The target is a PPC domain-containing DNA-binding protein from Galactobacillus timonensis, and the sequence used here may represent just one of its domains.

Target sequence: MIYRTMGDTVVVRLQPGEEILDSIKAIAAKEHITAGYINGLGASDDFDVCVYDLKEKKYFPVHVGVQSEITSLFGIVSTKDGSPFLHVHMQAMTRDGTAAGGHLQRCVINATAEIVIHVLPGEIGRMVDPATGLTVVDL

The site is built mostly from strands, with a helix and a loop also contributing. It combines nonpolar and aromatic side chains with many charged and polar ones. The binder is a helical minibinder of 89 residues.

Starting binder sequence: VLRTLSEDQLARVLQRLADEGRLDDIRVIAVSLAVLSNASSAERREAMDAASRAPEDVEKAARVFYKLFERLSPDEQQVIINILNDAIQ

Co-folded model of the target and the binder:
């Protein structure tokens, strides 16, 4: 990946074969980003998302293996156990106009991705909310 | 009812789920482990692959899942234990 810092912002370009979450975690670790948010776009033919069921307290996975336009990529950069923790949702559109999206698990770029990291001062941690079973921001 | 979890106990739960044709439940366990453990892309793929192959190799799936499980805090481990107990009810 290629990136540069522009004030409180990091502009990122991902290349074919790079995975979104691992790439942003690596940048957050290297640049010491402990609080922030991201938005971006790109293209992929290999991604996994999930949806949380509140009754069962379980994540249900969805895989997409066809060329898709990433039309929404939004997330929170935080820390958990001294490491970067990303909570990211993604939506993409396939060639036939079908949408797929959810809680991002993995997305391998096959063309490009353009992502902006907006750095916040301080640190946002994570905790498990016992009422929902979710890993939530610790404010 | 599980209160703690060993790799052998995990293998027994996964074997029961595989024998009952409940691959989707095994995948749910894999995803929950990956999310809670803040797994890398490679670790997520390995866990999902192991889940899909659990009917052929439950010991591999248990080993892969347990590596993620033992990284978890006690509170996070309890989330997984609750999922497992619900699955075997």
């Amino acid at each position: 990946m290629i990136y540069r810092t522009m004030g409180d912002t990091v502009v990122v370009r991902l290349q074919p074969g790079e995975e979104i979450l691992d790439s942003i975690k690596a940048i957050a670790a290297k640049e010491h980003i402990t609080a922030g948010y991201i938005n971006g776009l790109g293209a992929s033919d290999d991604f996994d998302v999930c949806v949380y069921d509140l009754k069962e307290k379980k994540y249900f996975p969805v895989h997409v293996g066809v060329q898709s336009e990433i039309t929404s990529l939004f997330g929170i950069v935080s820390t958990k156990d001294g490491s970067p923790f990303l909570h990211v949702h993604m939506q993409a559109m396939t060639r036939d106009g079908t949408a797929a999206g959810g809680h991002l698990q993995r997305c391998v770029i096959n063309a490009t991705a353009e992502i902006v990291i907006h750095v916040l001062p301080g640190e946002i941690g994570r905790m498990v909310d016992p009422a929902t079973g979710l890993t939530v921001v610790d404010l | 009812v599980l209160r703690t979890l060993s790799e052998d106990q995990l293998a027994r739960v996964l074997q029961r789920l595989a024998d009952e044709g409940r691959l989707d439940d095994i995948r749910v366990i894999a995803v929950s482990l990956a999310v809670l453990s803040n797994a890398s892309s490679a670790e997520r793929r390995e866990a999902m692959d192991a889940a899909s192959r659990a009917p052929e190799d439950v010991e591999k799936a248990a080993r892969v899942f347990y590596k993620l499980f033992e990284r978890l805090s006690p509170d996070e481990q309890q989330v997984i234990i609750n999922i497992l107990n619900d699955a075997i009810q």

In the starting model, binder helix 2 lays Val28, Val31 and Val35 against a target patch made of Cys50 and the stretch from Lys58 to Pro61. Binder Asn38, in the following loop, reaches target Lys25, Pro84 and Phe85. Helix 3 faces target Glu19, Asp22, Gln105 and Arg106, while Glu76 in binder helix 5 forms a salt bridge with target Lys80.

All binding outcomes here are computed from the interfaces of predicted structures, and nothing is measured. Each variant is made from, and compared with, the best design so far, called the baseline.

Val31→Phe, in binder helix 2, underperforms in silico. Valine touches target Cys50, Tyr59 and Pro61, whereas phenylalanine keeps only Pro61, and the hydrogen bond from binder Ser41 to target Arg106 also disappears. The ring may be too bulky to settle where valine sits. The starting design remains the baseline.

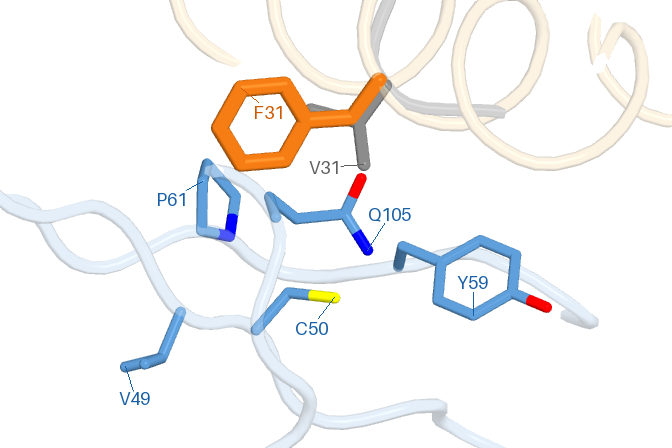
Val31→Phe, with the old side chain in gray, the new one in orange, and target Val49, Cys50, Tyr59, Pro61 and Gln105 in blue. In every panel, a dashed line is a polar contact in that particular model; the text goes by what most predictions agree on, which may be fewer bonds.

Ala18→Val, in binder helix 1, leaves predicted binding about the same. Neither side chain has a lasting contact with the target. Binder Ser41 again loses its hydrogen bond to target Arg106, which suggests that this bond alone matters little. Neutral substitutions like this one are not carried forward.

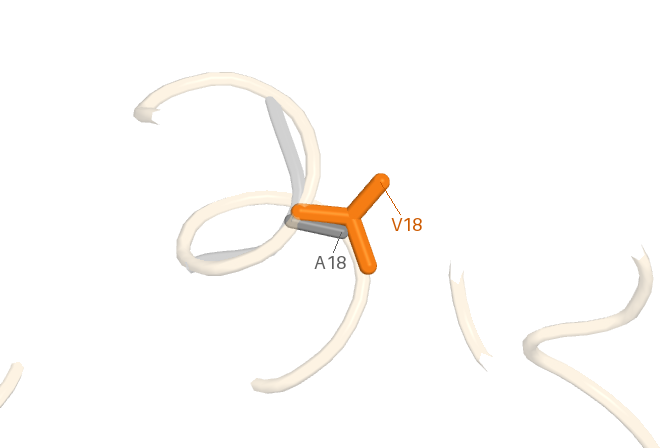
Ala18→Val, with no target residue near enough to draw.

Val31→Ala is predicted to be harmless. Like phenylalanine, alanine retains only target Pro61, so the loss of Cys50 and Tyr59 cannot by itself explain the earlier result. Here, however, binder Ser32 gains a hydrogen bond to the backbone of target Tyr59. Binder Arg44 also trades its bond to the target Gln105 backbone for a salt bridge with Asp48, and is no longer near Lys25. A small side chain may allow compensating adjustments that a large one prevents. Valine stays.

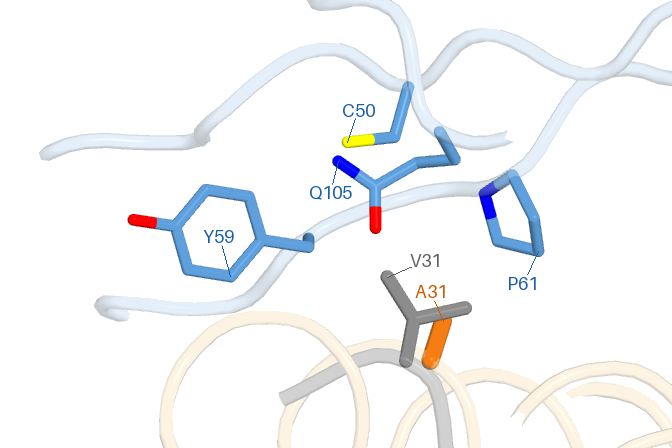
Val31→Ala beside target Cys50, Tyr59, Pro61 and Gln105.

With Arg44→Ser, in binder helix 3, computed binding holds roughly steady. Arginine lies against target Gln105 and hydrogen bonds to its side chain and backbone, but also brings a positive charge close to target Lys25. Serine only grazes Gln105, and the bonds from binder Leu36 to target Lys80 and from binder Ser41 to target Arg106 are lost. Relief of charge repulsion may offset these losses.

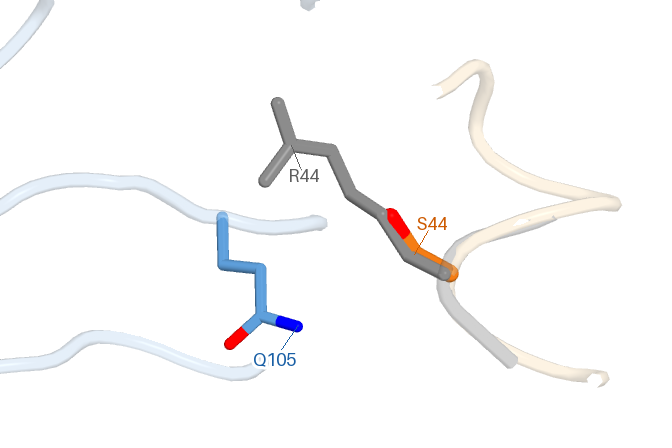
Arg44→Ser next to target Gln105.

Arg44→Phe outperforms the baseline in silico. The ring rests against target Asp48, Gln105 and Arg106, and neighboring binder Arg45 gains contact with Arg106. Polar side chains have carbon stems and flat end groups against which an aromatic ring can lie. Since serine also removes the charge but brings no benefit, the gain probably comes from this broader packing. The Phe44 variant becomes the baseline.

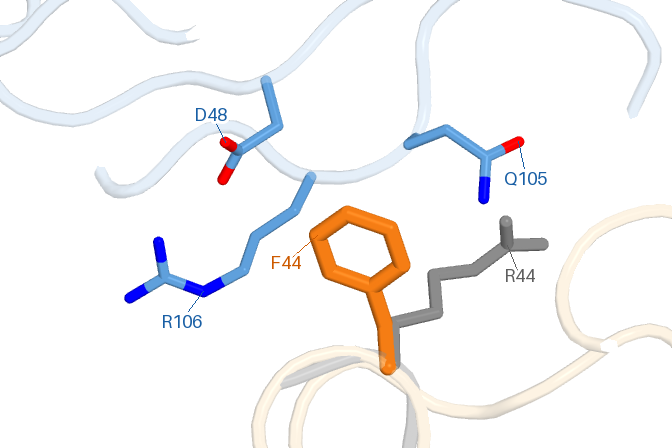
Arg44→Phe among target Asp48, Gln105 and Arg106.

Ser32→Asn, in binder helix 2, is computed to be favorable. Serine hardly reaches target Lys58 and Tyr59, whereas asparagine sits against both and hydrogen bonds to the Tyr59 backbone. Binder Val35 also picks up contact with target Gln105. The longer polar side chain appears to span the gap to the target strand. Asn32 joins Phe44 in the new baseline.

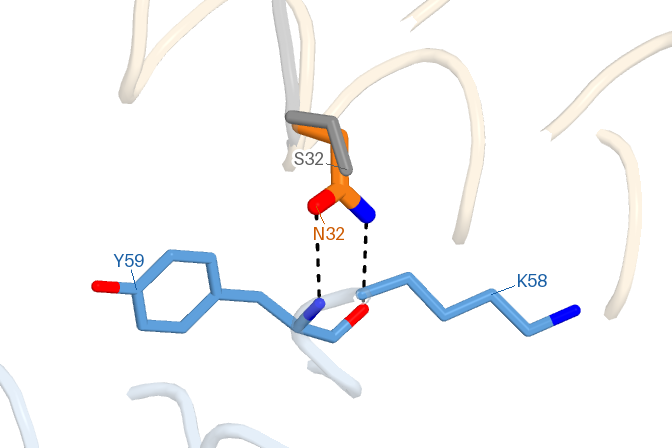
Ser32→Asn alongside target Lys58 and Tyr59.

With Phe44→Ile, predicted binding is weaker. Isoleucine still touches target Gln105 and Arg106 but misses Asp48. Elsewhere, binder Val35 loses target Gln105, and binder Met48 loses target Pro61. Hydrophobic character alone seems insufficient here, perhaps because a short, branched side chain cannot cover the surface that a flat ring does. Phe44 is retained.

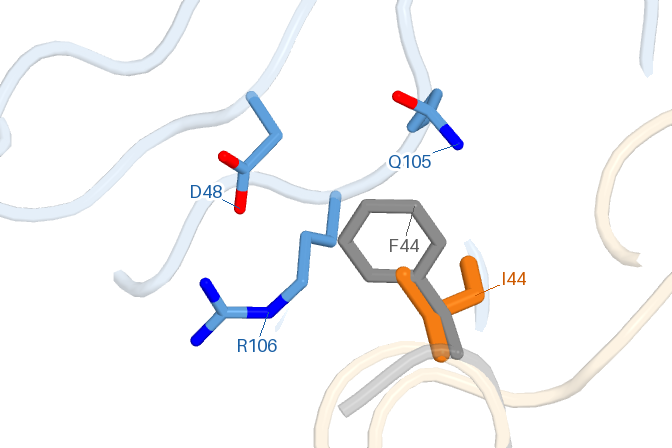
Phe44→Ile with target Asp48, Gln105 and Arg106.

Asn32→Val sends computed binding sharply down. Valine makes only glancing contact with target Lys58 and Tyr59, and its side chain cannot hydrogen bond to the Tyr59 backbone. Binder Val35 loses target Gln105, and a new bond from the backbone of binder Ala39 to target Lys25 does not make up the difference. The large drop plausibly reflects losing both the packing and the hydrogen bond at position 32, so asparagine stays.

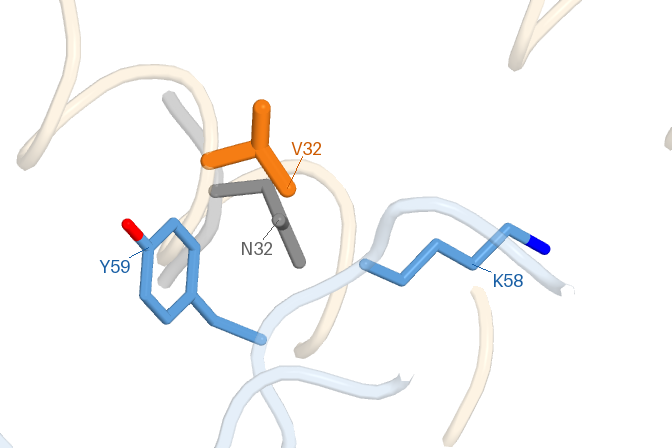
Asn32→Val beside target Lys58 and Tyr59.

Asn38→Leu, in the loop after binder helix 2, is predicted to be harmful. Asparagine hydrogen bonds to target Lys25 through both its backbone and its side chain, bonds to the backbone of target Pro84, and leans on Phe85. Leucine preserves only the Phe85 contact. The bond from binder Leu36 to target Lys80 also goes, as does the contact of binder Glu76 with target Val128. The loop probably needs polar attachment to the target, and Asn38 is kept.

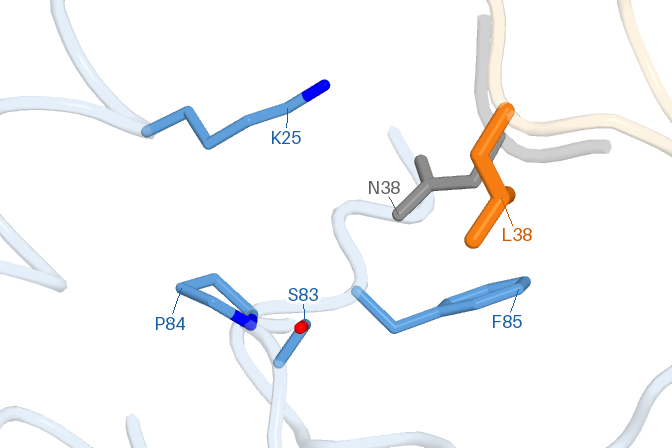
Asn38→Leu near target Lys25, Ser83, Pro84 and Phe85.

Phe44→Tyr performs on a par with the baseline in silico. Tyrosine covers the same target residues, Asp48, Gln105 and Arg106, although binder Val35 loses its contact with Gln105. This supports the idea that the ring is the useful feature, with no evident benefit from the hydroxyl. The baseline keeps phenylalanine.

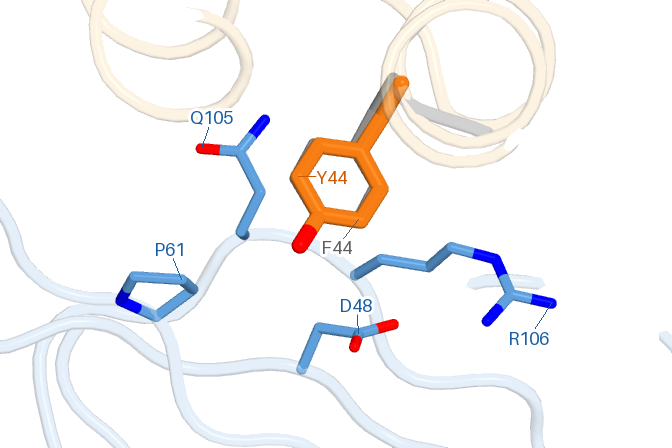
Phe44→Tyr among target Asp48, Pro61, Gln105 and Arg106.

Ala39→Glu, in the binder loop, is computed to be unfavorable. Alanine just brushes target Lys25, while glutamate bonds to it through the backbone, without forming a salt bridge. Binder Ser41 gains a hydrogen bond to target Asp22 and loses the one to Arg106. Binder Asp75 gains contact with target Val128, and binder Val35 loses target Gln105. These mixed changes do not clearly explain the result, and the substitution is dropped.

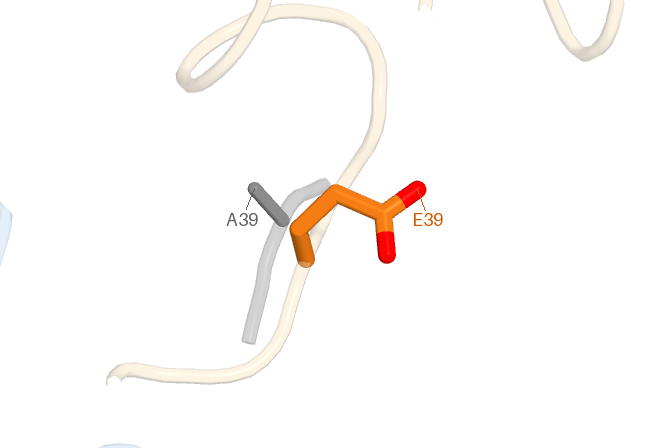
Ala39→Glu, with no target residue within drawing range.

Arg12→Glu, in binder helix 1, has little effect on predicted binding. Neither residue engages the target consistently, so the charge reversal presumably happens too far from the interface to matter.

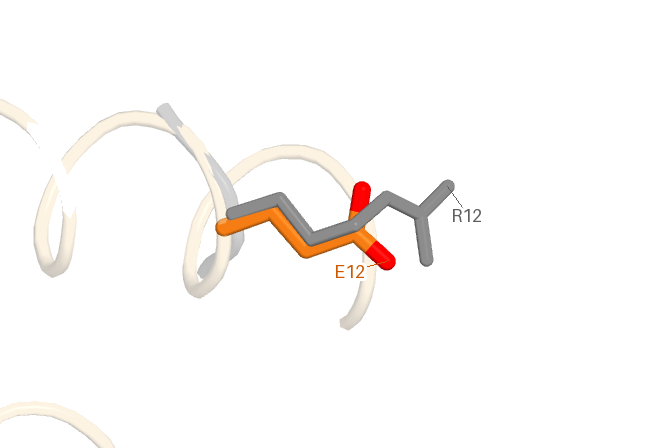
Arg12→Glu, with no target residue close enough to show.

Asn38→Tyr is computed to be neutral. Tyrosine gives up the hydrogen bonds of asparagine, but lies against target Lys25 and Phe85 and bonds to the backbone of target Leu86. Binder Val35 loses contact with target Gln105, and binder Leu36 and Ser41 lose their bonds to target Lys80 and Arg106, respectively. Unlike leucine, tyrosine still ties the loop to the target backbone, which may be why it is tolerated. Asn38 remains in place.

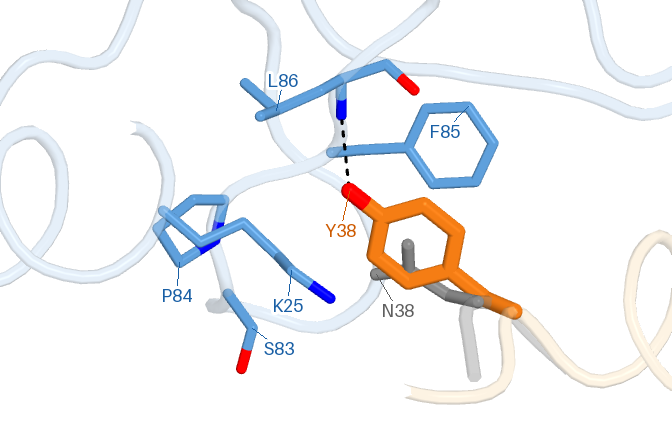
Asn38→Tyr near target Lys25, Ser83, Pro84, Phe85 and Leu86.

Asn32→Gln underperforms in silico. Glutamine makes the same kinds of contact as asparagine, touching target Lys58 and Tyr59 and bonding to the Tyr59 backbone. Binder Val35 loses target Gln105, but that also happens in neutral variants, so the contacts leave the result unexplained. One possibility is that the longer, more flexible side chain is costlier to hold in position. Asn32 stays.

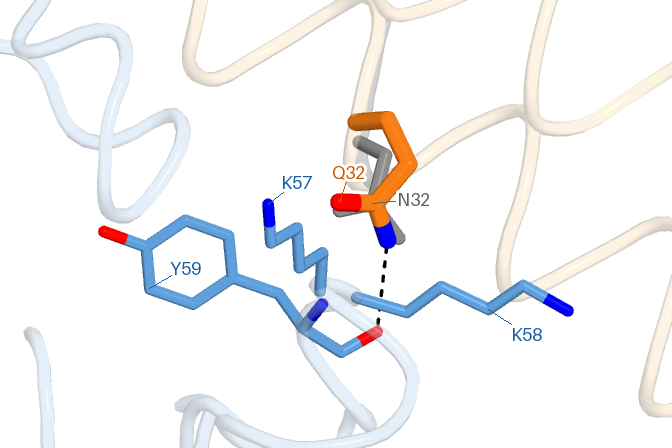
Asn32→Gln alongside target Lys57, Lys58 and Tyr59.

Gln9→Thr, in binder helix 1, is predicted to be harmless. As at binder positions 12 and 18, there is no persistent target contact before or after the substitution.

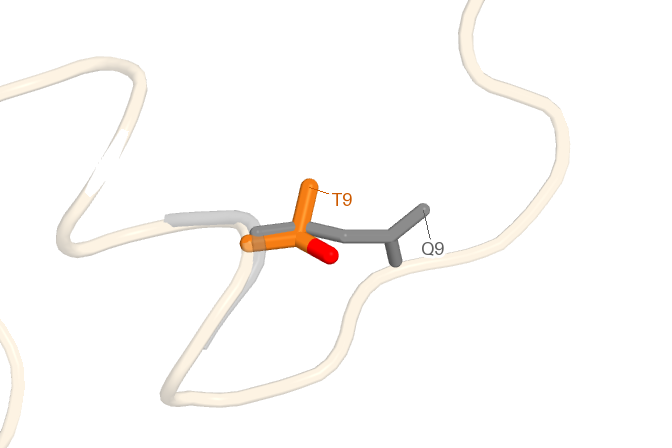
Gln9→Thr, with no target residue near enough to appear.

With Met48→Val, in binder helix 3, computed binding is essentially unchanged. Methionine reaches target Pro61, and the shorter valine does not. Binder Arg27 now touches Pro61 and binder Asp75 meets target Val128, while binder Val31 loses target Tyr59. The methionine contact seems either minor or replaceable, and the baseline is left as it is.

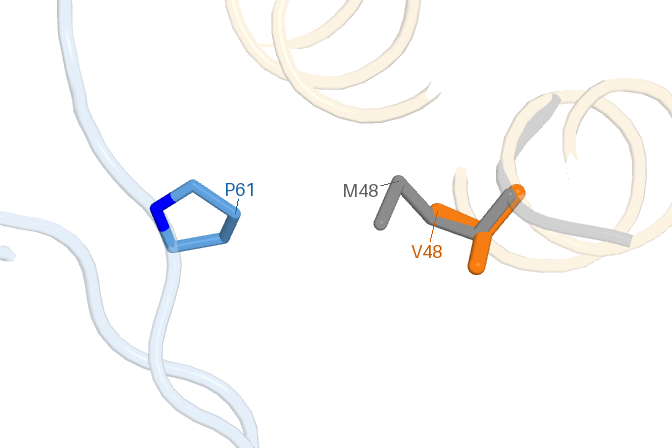
Met48→Val next to target Pro61.

Ser40→Arg, in the binder loop, matches the baseline in silico. Both residues only skim target Asp22. Although arginine and aspartate carry opposite charges, no salt bridge appears, which may explain the lack of gain. Serine is retained.

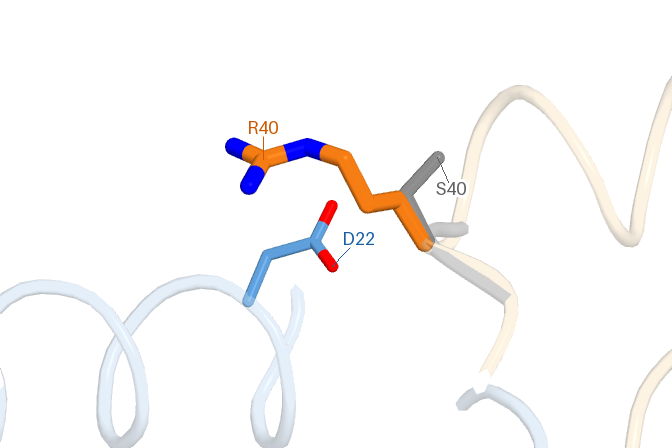
Ser40→Arg beside target Asp22.

The best design overall carries Arg44→Phe and Ser32→Asn. Its predicted binding is far stronger than that of the starting design, and its interface is modelled with confidence.

Final binder sequence: VLRTLSEDQLARVLQRLADEGRLDDIRVIAVNLAVLSNASSAEFREAMDAASRAPEDVEKAARVFYKLFERLSPDEQQVIINILNDAIQ

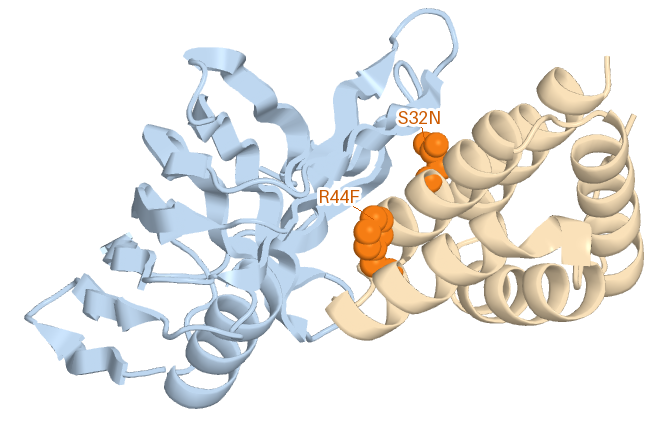
The whole final complex, with the target in pale blue, the binder in pale orange, and the substituted side chains Asn32 and Phe44 as orange spheres.

Against this target, the predictions favor an aromatic ring at binder position 44, either phenylalanine or tyrosine, spread across target Asp48, Gln105 and Arg106. At binder position 32 they favor asparagine, which fits against target Lys58 and Tyr59 and bonds to the strand backbone. At binder position 38 they favor a side chain that both touches target Phe85 and hydrogen bonds to the nearby target backbone, as asparagine and tyrosine do.

Around these positions, binder Val28, Val31 and Val35 cover the target patch around Tyr59, with alanine also acceptable at 31. Binder Leu36, Ser41 and Glu76 supply further polar links, though no substitution tests them directly. The changes tried in helix 1 and at positions 40 and 48 make little computed difference. The predictions disfavor bulky phenylalanine at 31, leucine at 38, glutamate at 39, isoleucine in place of the ring at 44, and glutamine or, above all, valine in place of asparagine at 32.